# A nanobody against an HD domain-containing protein from Rhabditomorpha

The surface covered by this nanobody was a largely helical patch of an HD domain-containing protein from Rhabditomorpha, with aromatic and aliphatic side chains lying among polar and charged ones. All structures and outcomes here were predicted computationally, and none has been verified by experiment.

Target sequence: MLQAIQEIASLVPVTVSGNQWVELWREYEAQKTLEAKVVKHLDKFDMIAQAYEYERKYGIDLSQFFESTKTVFTMAPFVTWDAELRKQRDEWLKRNRSVDE

Starting nanobody: QVQLQESGGGLVQAGGSLRLSCTTSGLTSNIVDLSWFRQAPGEEREFVGAIITNGRFTDYADSVKGRFTISRDNAKNTFYLQMNSLKTEDTAVYYCAAEEIESVVKKRPPDYWGQGTQVTVSS

Here is the predicted structure of the unmutated complex.
């Protein structure tokens, strides 16, 4: 991949910046790294969302799991999605606790 | 330290019944499923059934539905596999296992296993 891009850059006329081709390649690689980070965050969010579904379906207490996963997200929009899910969970816990009384 | 120990295996005639026990210690609140698996010679380990740790929900493999029942006694830190109408095909080493929520939702193998107990069903 890099070798092919460098070969193409060597075909660009001297008056056209070959640096432009190298910067395009760096942008491409940065996008692959970003995509990997997004996939990892999606996987973590899916895990937490499924744990919430499991908690609701079976009526088990997963408070320790939710506390231990509180800080696993570091990028938008996942920080916001996690906060909204936990807000929904707090509301669900209040409704179910009130019903039991 | 999470520990599981099976007991109650043995030799039984076809059509008979047997109850296996799994004594548990050190279970954490992240453990959500307690389960039974079995492995016949030359076969891969197969799911038999599971119970949610609150005792309220069970699930079974199709091959054992209606014949096997899982229950839990929280006071004794023990869960059970009641096996009725046993068939020679039920001959296997039976394992109890415990699963954490992360492994359940990520569809990983159970986190903790017992040593296994042999069940042999003779014709």
């Amino acid at each position: 991949m890099l070798q092919a891009i460098q070969e193409i850059a060597s075909l660009v006329p001297v008056t056209v910046s070959g640096n432009q081709w190298v910067e395009l390649w760096r942008e491409y690689e940065a996008q692959k790294t970003l995509e990997a980070k997004v996939v990892k965050h999606l996987d973590k969010f899916d895990m937490i969302a499924q744990a919430y579904e499991y908690e609701r379906k079976y009526g088990i207490d997963l408070s320790q799991f939710f506390e231990s996963t509180k800080t696993v997200f570091t990028m938008a929009p996942f920080v916001t999605w996690d906060a909204e899910l936990r807000k929904q969970r707090d509301e669900w816990l209040k409704r179910n606790r009130s019903v039991d009384e | 330290q999470v520990q599981l120990q099976e007991s109650g295996g043995g030799l039984v005639q076809a059509g008979g019944s047997l109850r296996l026990s799994c004594t548990t210690s050190g279970l954490t609140s992240n453990i959500v499923d307690l389960s039974w698996f079995r492995q016949a010679p030359g076969e891969e380990r197969e799911f038999v059934g599971a119970i949610i740790t609150n005792g309220r929900f069970t699930d079974y493999a199709d091959s054992v539905k209606g014949r096997f029942t899982i229950s839990r006694d929280n006071a004794k830190n023990t869960f059970y596999l009641q096996m009725n109408s046993l068939k020679t095909e039920d001959t296997a080493v039976y394992y109890c296992a415990a699963e954490e929520i992360e492994s359940v939702v990520k569809k990983r193998p159970p986190d903790y296993w017992g040593q296994g107990t042999q069940v042999t069903v003779s014709s």

Residues are numbered sequentially along each chain, without an antibody numbering scheme. On the target, one helix presented M47, Q50, A51, Y54 and Y58, and a loop carrying I60 and L62 led on to Q64 and F65. The nanobody's CDR3 lay along the helix and reached across to L62 and F65. CDR2 covered Y54, Y58 and I60, while CDR1 stretched from Y54 to Q64 and F65.

Each trial was made from, and compared with, the best design up to that point, called the parent sequence.

## Trial 1: D33R and I52V

With D33R in CDR1 and I52V in CDR2, predicted binding was improved. D33 had formed a hydrogen bond with the target's Y54, which the arginine only grazed. The smaller valine kept the isoleucine's contact with target Y58 but no longer reached Y54. These losses did not explain the gain, and neither change could be credited separately. Both were carried into the parent sequence.

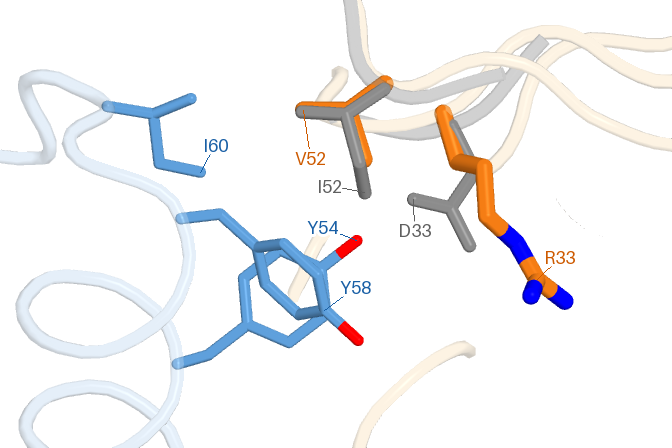
D33R and I52V beside target Y54, Y58 and I60, with old side chains in gray, new ones in orange and target residues in blue. The close-ups each come from a single predicted structure, whose polar contacts are dashed; the text goes by what most predictions agree on, which may be fewer bonds.

## Trial 2: I101F and E102D

The modelled interaction got much weaker when CDR3 received I101F and E102D. I101 had nestled among the target's A51, Y54, L62 and F65, and phenylalanine kept those neighbours while adding Q50. Aspartate, a methylene shorter than glutamate, lost its hold on target M47, as did the binder's K106. Crowding by the ring or poorer coverage of the methionine could have been responsible. The pair was discarded.

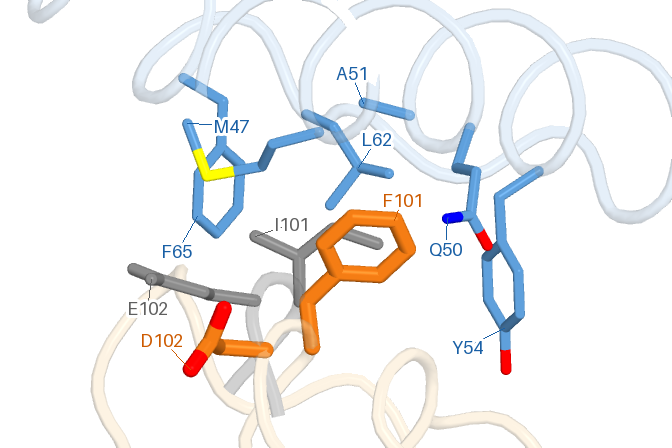
I101F and E102D with target M47, Q50, A51, Y54, L62 and F65.

## Trial 3: S29I and N30D

A design carrying S29I and N30D in CDR1 was predicted to bind more weakly and was not kept. Isoleucine has no hydroxyl, so the serine's hydrogen bond to target Q64 gave way to simple packing. N30 had rested on target F65, whereas aspartate merely brushed Q64 and F65. A carboxylate is a poor partner for an aromatic face, although either change may have caused the decline.

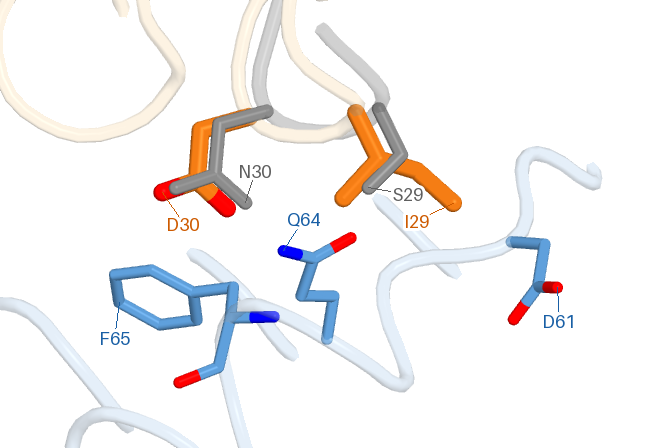
S29I and N30D near target D61, Q64 and F65.

## Trial 4: S29Q

S29Q in CDR1 left predicted binding essentially unchanged. In place of the serine's hydrogen bond to target Q64, the longer glutamine bonded to that residue's backbone and lay against both D61 and Q64. One polar arrangement seemed about as good as the other, and the parent sequence retained serine.

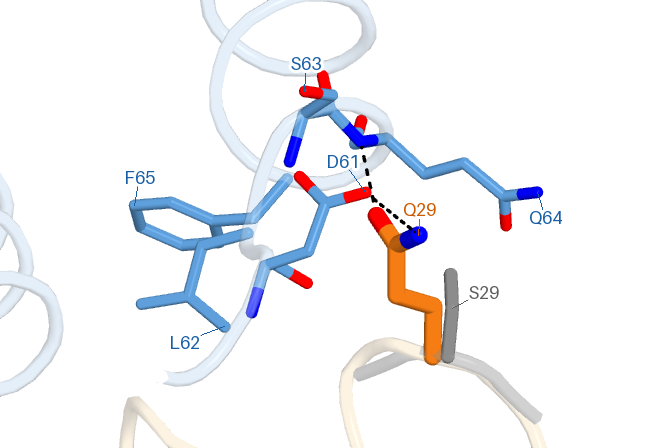
S29Q alongside the target stretch from D61 to F65.

## Trial 5: R33S

Predicted binding was reduced by R33S in CDR1. Arginine and serine each made only glancing contact with target Y54, so direct contacts did not account for the difference. The arginine may have helped through its charge or by supporting the neighbouring loops, and it stayed.

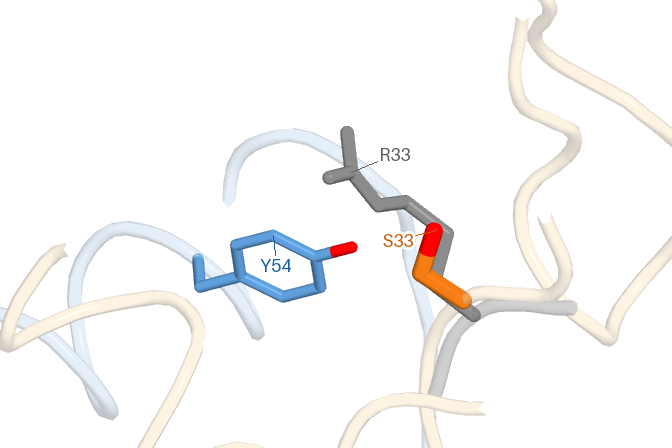
R33S next to target Y54.

## Trial 6: S29Q and N30L

Combining S29Q with N30L in CDR1 was predicted to be tolerated, with no clear gain. This time the glutamine leaned on target Q64 without a hydrogen bond, and leucine took over the asparagine's contact with target F65. Position 30 thus appeared able to accept a nonpolar side chain, but the parent sequence remained as it was.

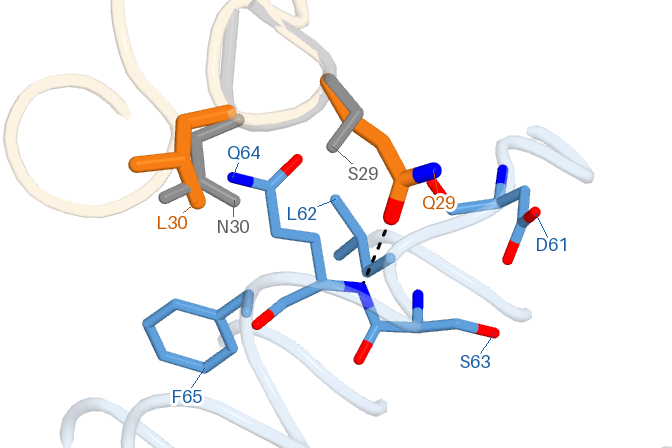
S29Q and N30L against target residues D61 to F65.

## Trial 7: F57T

The CDR2 change F57T was predicted to be severely damaging. Threonine still touched the target's Y58, as phenylalanine had. A small, polar side chain offers a tyrosine far less surface than another ring does, however, which probably explained the loss. F57 was retained.

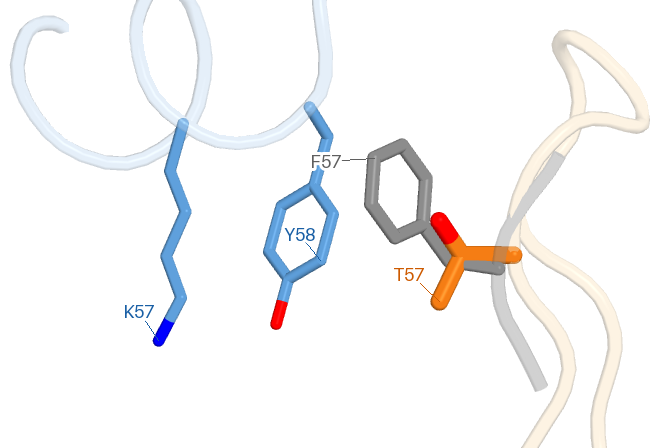
F57T beside target K57 and Y58.

## Trial 8: N30S and V105L

N30S in CDR1 together with V105L in CDR3 weakened the modelled interaction. Serine let go of target F65 and found no stable replacement. V105 had covered target M47 and Q50, but leucine shifted toward Q50, A51 and Y54, and the binder's I101 lost A51. The longer side chain may have intruded on its neighbour's space, though its effect could not be separated from the serine's. Neither was adopted.

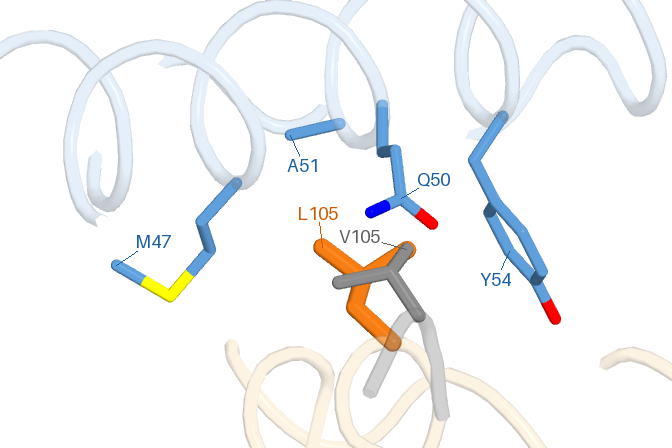
V105L with target M47, Q50, A51 and Y54.

## Trial 9: N30G and F57S

With N30G in CDR1 and F57S in CDR2, the nanobody was predicted to bind far more weakly. Glycine, having no side chain, gave up the contact with target F65. Serine stayed against target Y58 but had little surface to offer it. Trimming side chains from two target rings at once was the likely cause, and the design was set aside.

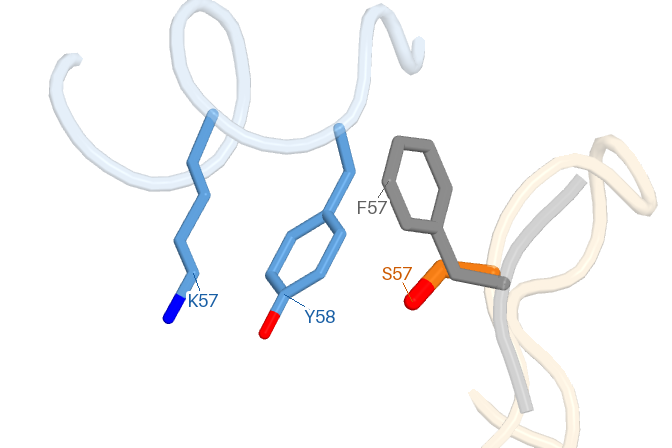
F57S near target K57 and Y58.

## Trial 10: N54H

Predicted binding fell sharply with N54H in CDR2. The asparagine had made a hydrogen bond to the backbone of target Y58 while touching I60. Histidine kept only the I60 contact, and although the binder's V52 now reached I60 too, that did not compensate. A backbone partner demands precise geometry, which the compact amide presumably met better than the ring. N54 stayed.

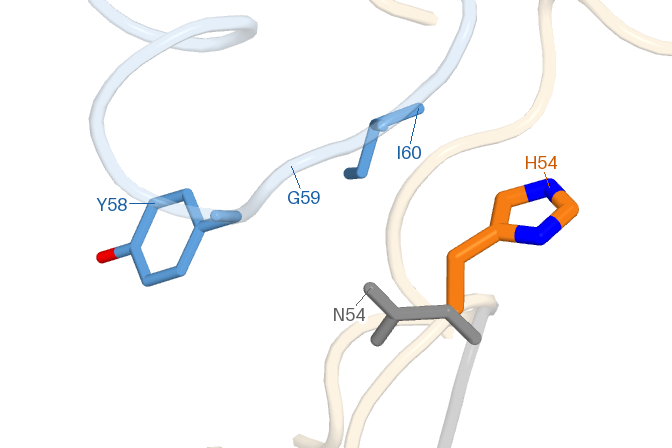
N54H beside target Y58, G59 and I60.

## Trial 11: N30F

The modelled interaction got stronger with N30F in CDR1. Where asparagine had rested on target F65 alone, phenylalanine spread across Q64 and F65, and the binder's V52 gained a contact with target I60. A broad, flat ring plausibly covered this patch better than a small polar group or the leucine tried earlier. F30 joined R33 and V52 in the parent sequence.

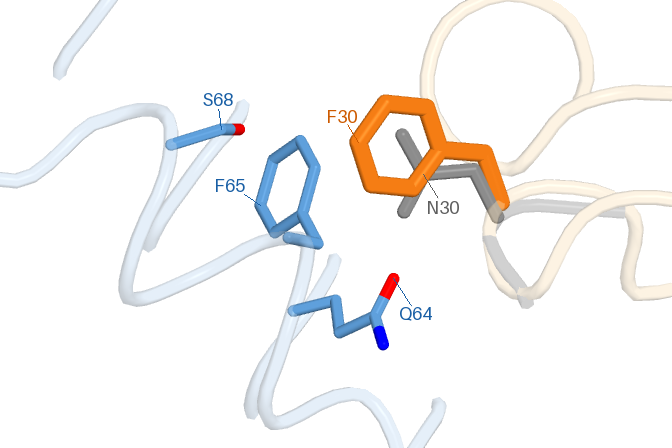
N30F with target Q64, F65 and S68.

## Trial 12: I101Y

I101Y in CDR3 was predicted to be highly damaging. Tyrosine retained the isoleucine's partners on the target, added M47 and Q50, and formed hydrogen bonds to the backbone of M47 and A51. Meanwhile, the binder's V104 came away from target Y54, and V105 from Q50. The ring seemed to win its contacts by displacing the rest of the loop, so isoleucine was kept.

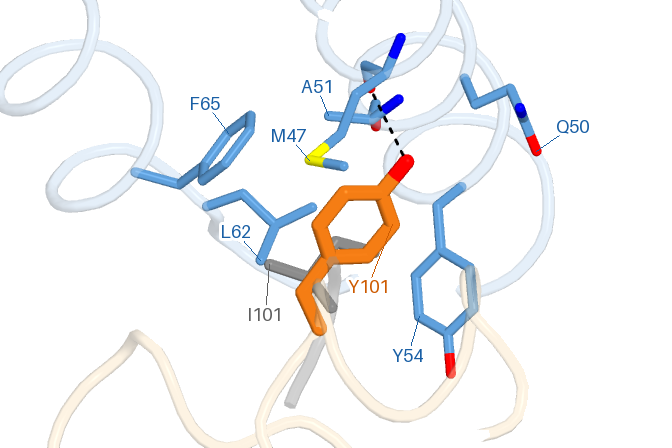
I101Y among target M47, Q50, A51, Y54, L62 and F65.

## Trial 13: V104M

Predicted binding was greatly reduced when V104M was introduced into CDR3. Methionine lay on target Y54 just as valine had, while the binder's V52 lost target I60. The contacts hardly explained so large a drop, though a long, flexible side chain may have steadied the loop less well than a short, branched one. The change was dropped.

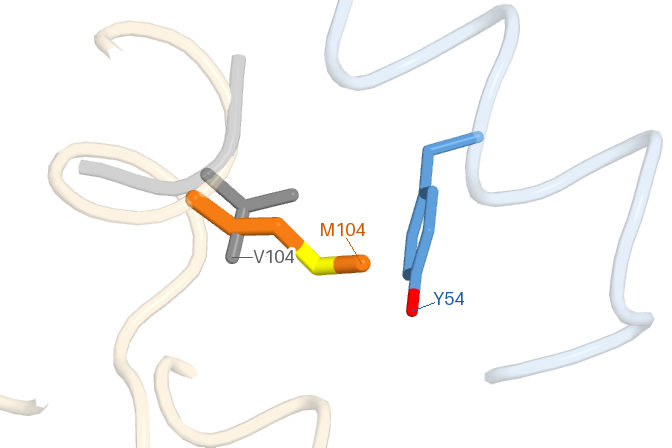
V104M against target Y54.

## Trial 14: R33W and R56Y

Pairing R33W in CDR1 with R56Y in CDR2 made the modelled interaction much weaker. Tryptophan engaged the target more than R33 had, forming a hydrogen bond to Y54 and resting on Y58. The uncharged tyrosine, however, lost R56's salt bridge to target D100 and made no lasting contact, and the binder's V52 slipped off target I60. Either the lost charge pairing or the bulk of tryptophan could have been to blame. Both arginines remained.

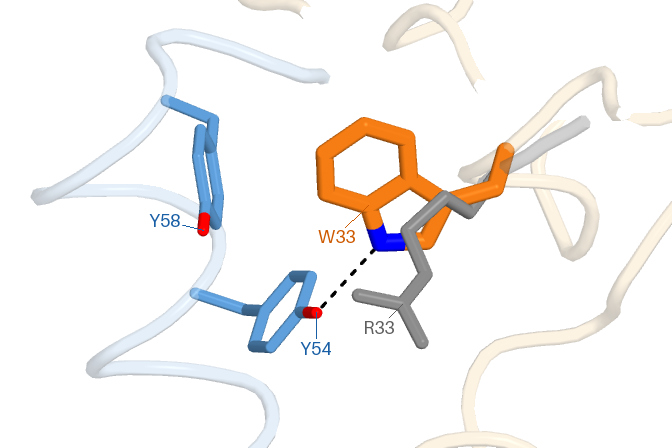
R33W beside target Y54 and Y58.

## Trial 15: F30L and F57L

The design with F30L in CDR1 and F57L in CDR2 was predicted to bind much more weakly. L30 held target F65 but no longer reached Q64, and L57 stayed on target Y58. Both positions were still hydrophobic, which suggested that the size or flatness of at least one ring mattered. The parent sequence kept both phenylalanines.

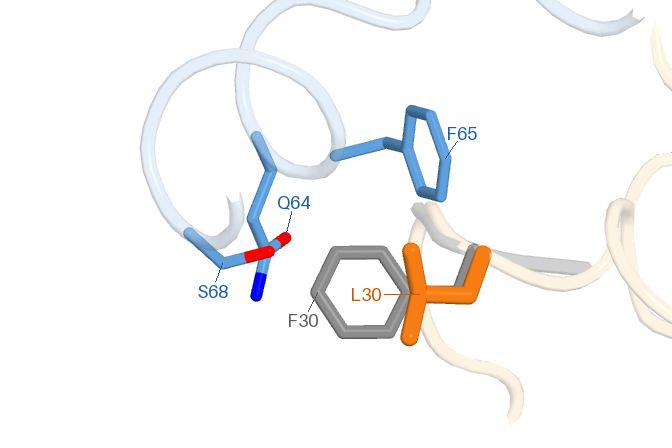
F30L near target Q64, F65 and S68.

## Trial 16: V105H

V105H in CDR3 brought a large reduction in predicted binding. Histidine kept the valine's contacts with target M47 and Q50, and both touched and hydrogen-bonded to D46. Elsewhere, the binder's E102 came close to the similarly charged target D43, while F30, V52 and I101 lost target Q64, I60 and L62, respectively. Accommodating the polar ring apparently shifted all three loops, and it was not adopted.

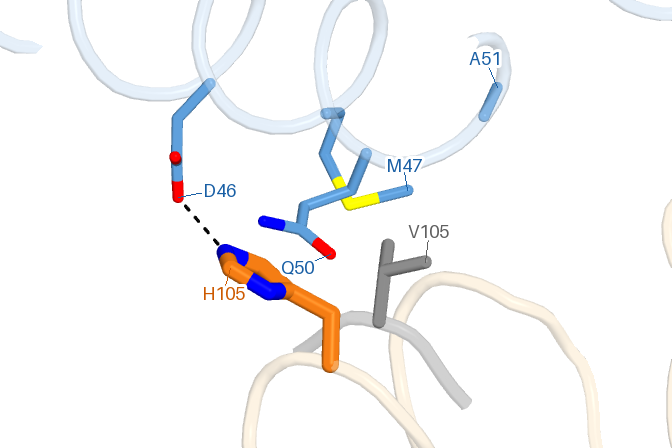
V105H with target D46, M47, Q50 and A51.

## Trial 17: V105P

The modelled interaction weakened markedly with V105P in CDR3. Proline touched target Q50 but left M47, and the adjacent binder residue K106 lost both M47 and its salt bridge to target D43. Proline restricts the backbone and lacks an amide hydrogen, so it may have reshaped this part of the loop. Valine was retained.

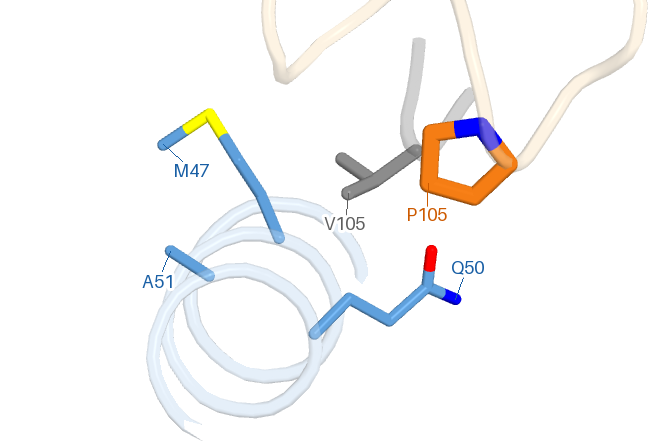
V105P beside target M47, Q50 and A51.

## Trial 18: F30E and V52L

Together, F30E in CDR1 and V52L in CDR2 were predicted to be very damaging. Glutamate lost target Q64 and placed a charged side chain against F65. Leucine added target Y54 to the valine's contacts with Y58 and I60, and the binder's E102 gained a salt bridge to target K44. These additions may have been outweighed by removal of the ring, or the leucine may itself have fitted poorly. Neither change was carried forward.

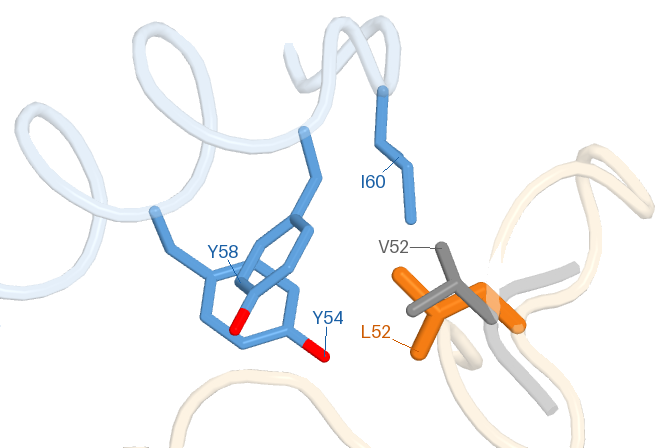
V52L among target Y54, Y58 and I60.

## Trial 19: F57L

On its own, F57L in CDR2 reduced predicted binding. Leucine still met target Y58, but the binder's V105 lost target M47. The penalty was milder than for threonine in the earlier parent sequence, consistent with leucine replacing part of the ring's nonpolar surface. It was also milder than in trial 15, implying that F30L had contributed there. F57 stayed.

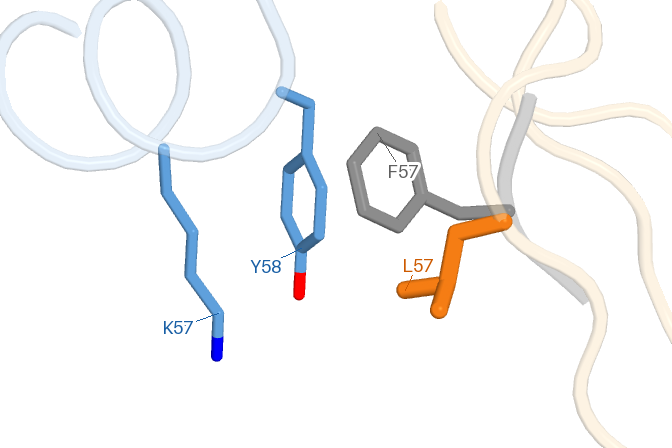
F57L next to target K57 and Y58.

## The best design and what the target wants

The best design was the one from trial 11, which differed from the start by N30F, D33R and I52V. It was predicted to bind more tightly than the starting nanobody, with moderate confidence in the modelled interface.

Final nanobody: QVQLQESGGGLVQAGGSLRLSCTTSGLTSFIVRLSWFRQAPGEEREFVGAIVTNGRFTDYADSVKGRFTISRDNAKNTFYLQMNSLKTEDTAVYYCAAEEIESVVKKRPPDYWGQGTQVTVSS

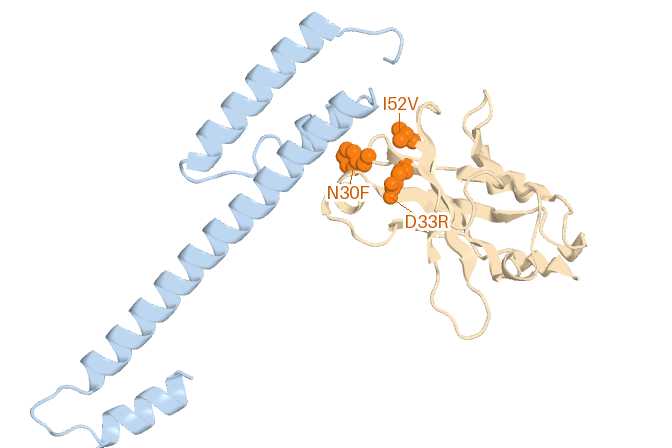
The whole final complex, with the target in pale blue, the nanobody in pale orange and the side chains that differ from the start as orange spheres.

The predictions favored aromatic rings on either side of a compact aliphatic centre. Phenylalanine was preferred at binder position 30, over target Q64 and F65, and at position 57, against target Y58. Between them, CDR3 did best with short, branched side chains: I101 among target A51, Y54, L62 and F65, V104 on Y54, and V105 on M47 and Q50. V52 covered target Y58 and I60, although its benefit was never isolated.

Among the polar positions, the predictions favored the binder's N54 for its hydrogen bond to the backbone of target Y58, and arginine over serine at position 33, for reasons the contacts left unclear. The binder's R56 and K106 formed salt bridges with target D100 and D43 and looked worth preserving, though neither was changed alone. Position 29 accepted serine or glutamine.

The changes to avoid, on these predictions, were removing the ring at position 30 or 57, replacing N54 with histidine, enlarging the central CDR3 side chains and putting proline at position 105. New contacts, even hydrogen bonds, repeatedly failed to help when the neighbouring residues lost theirs.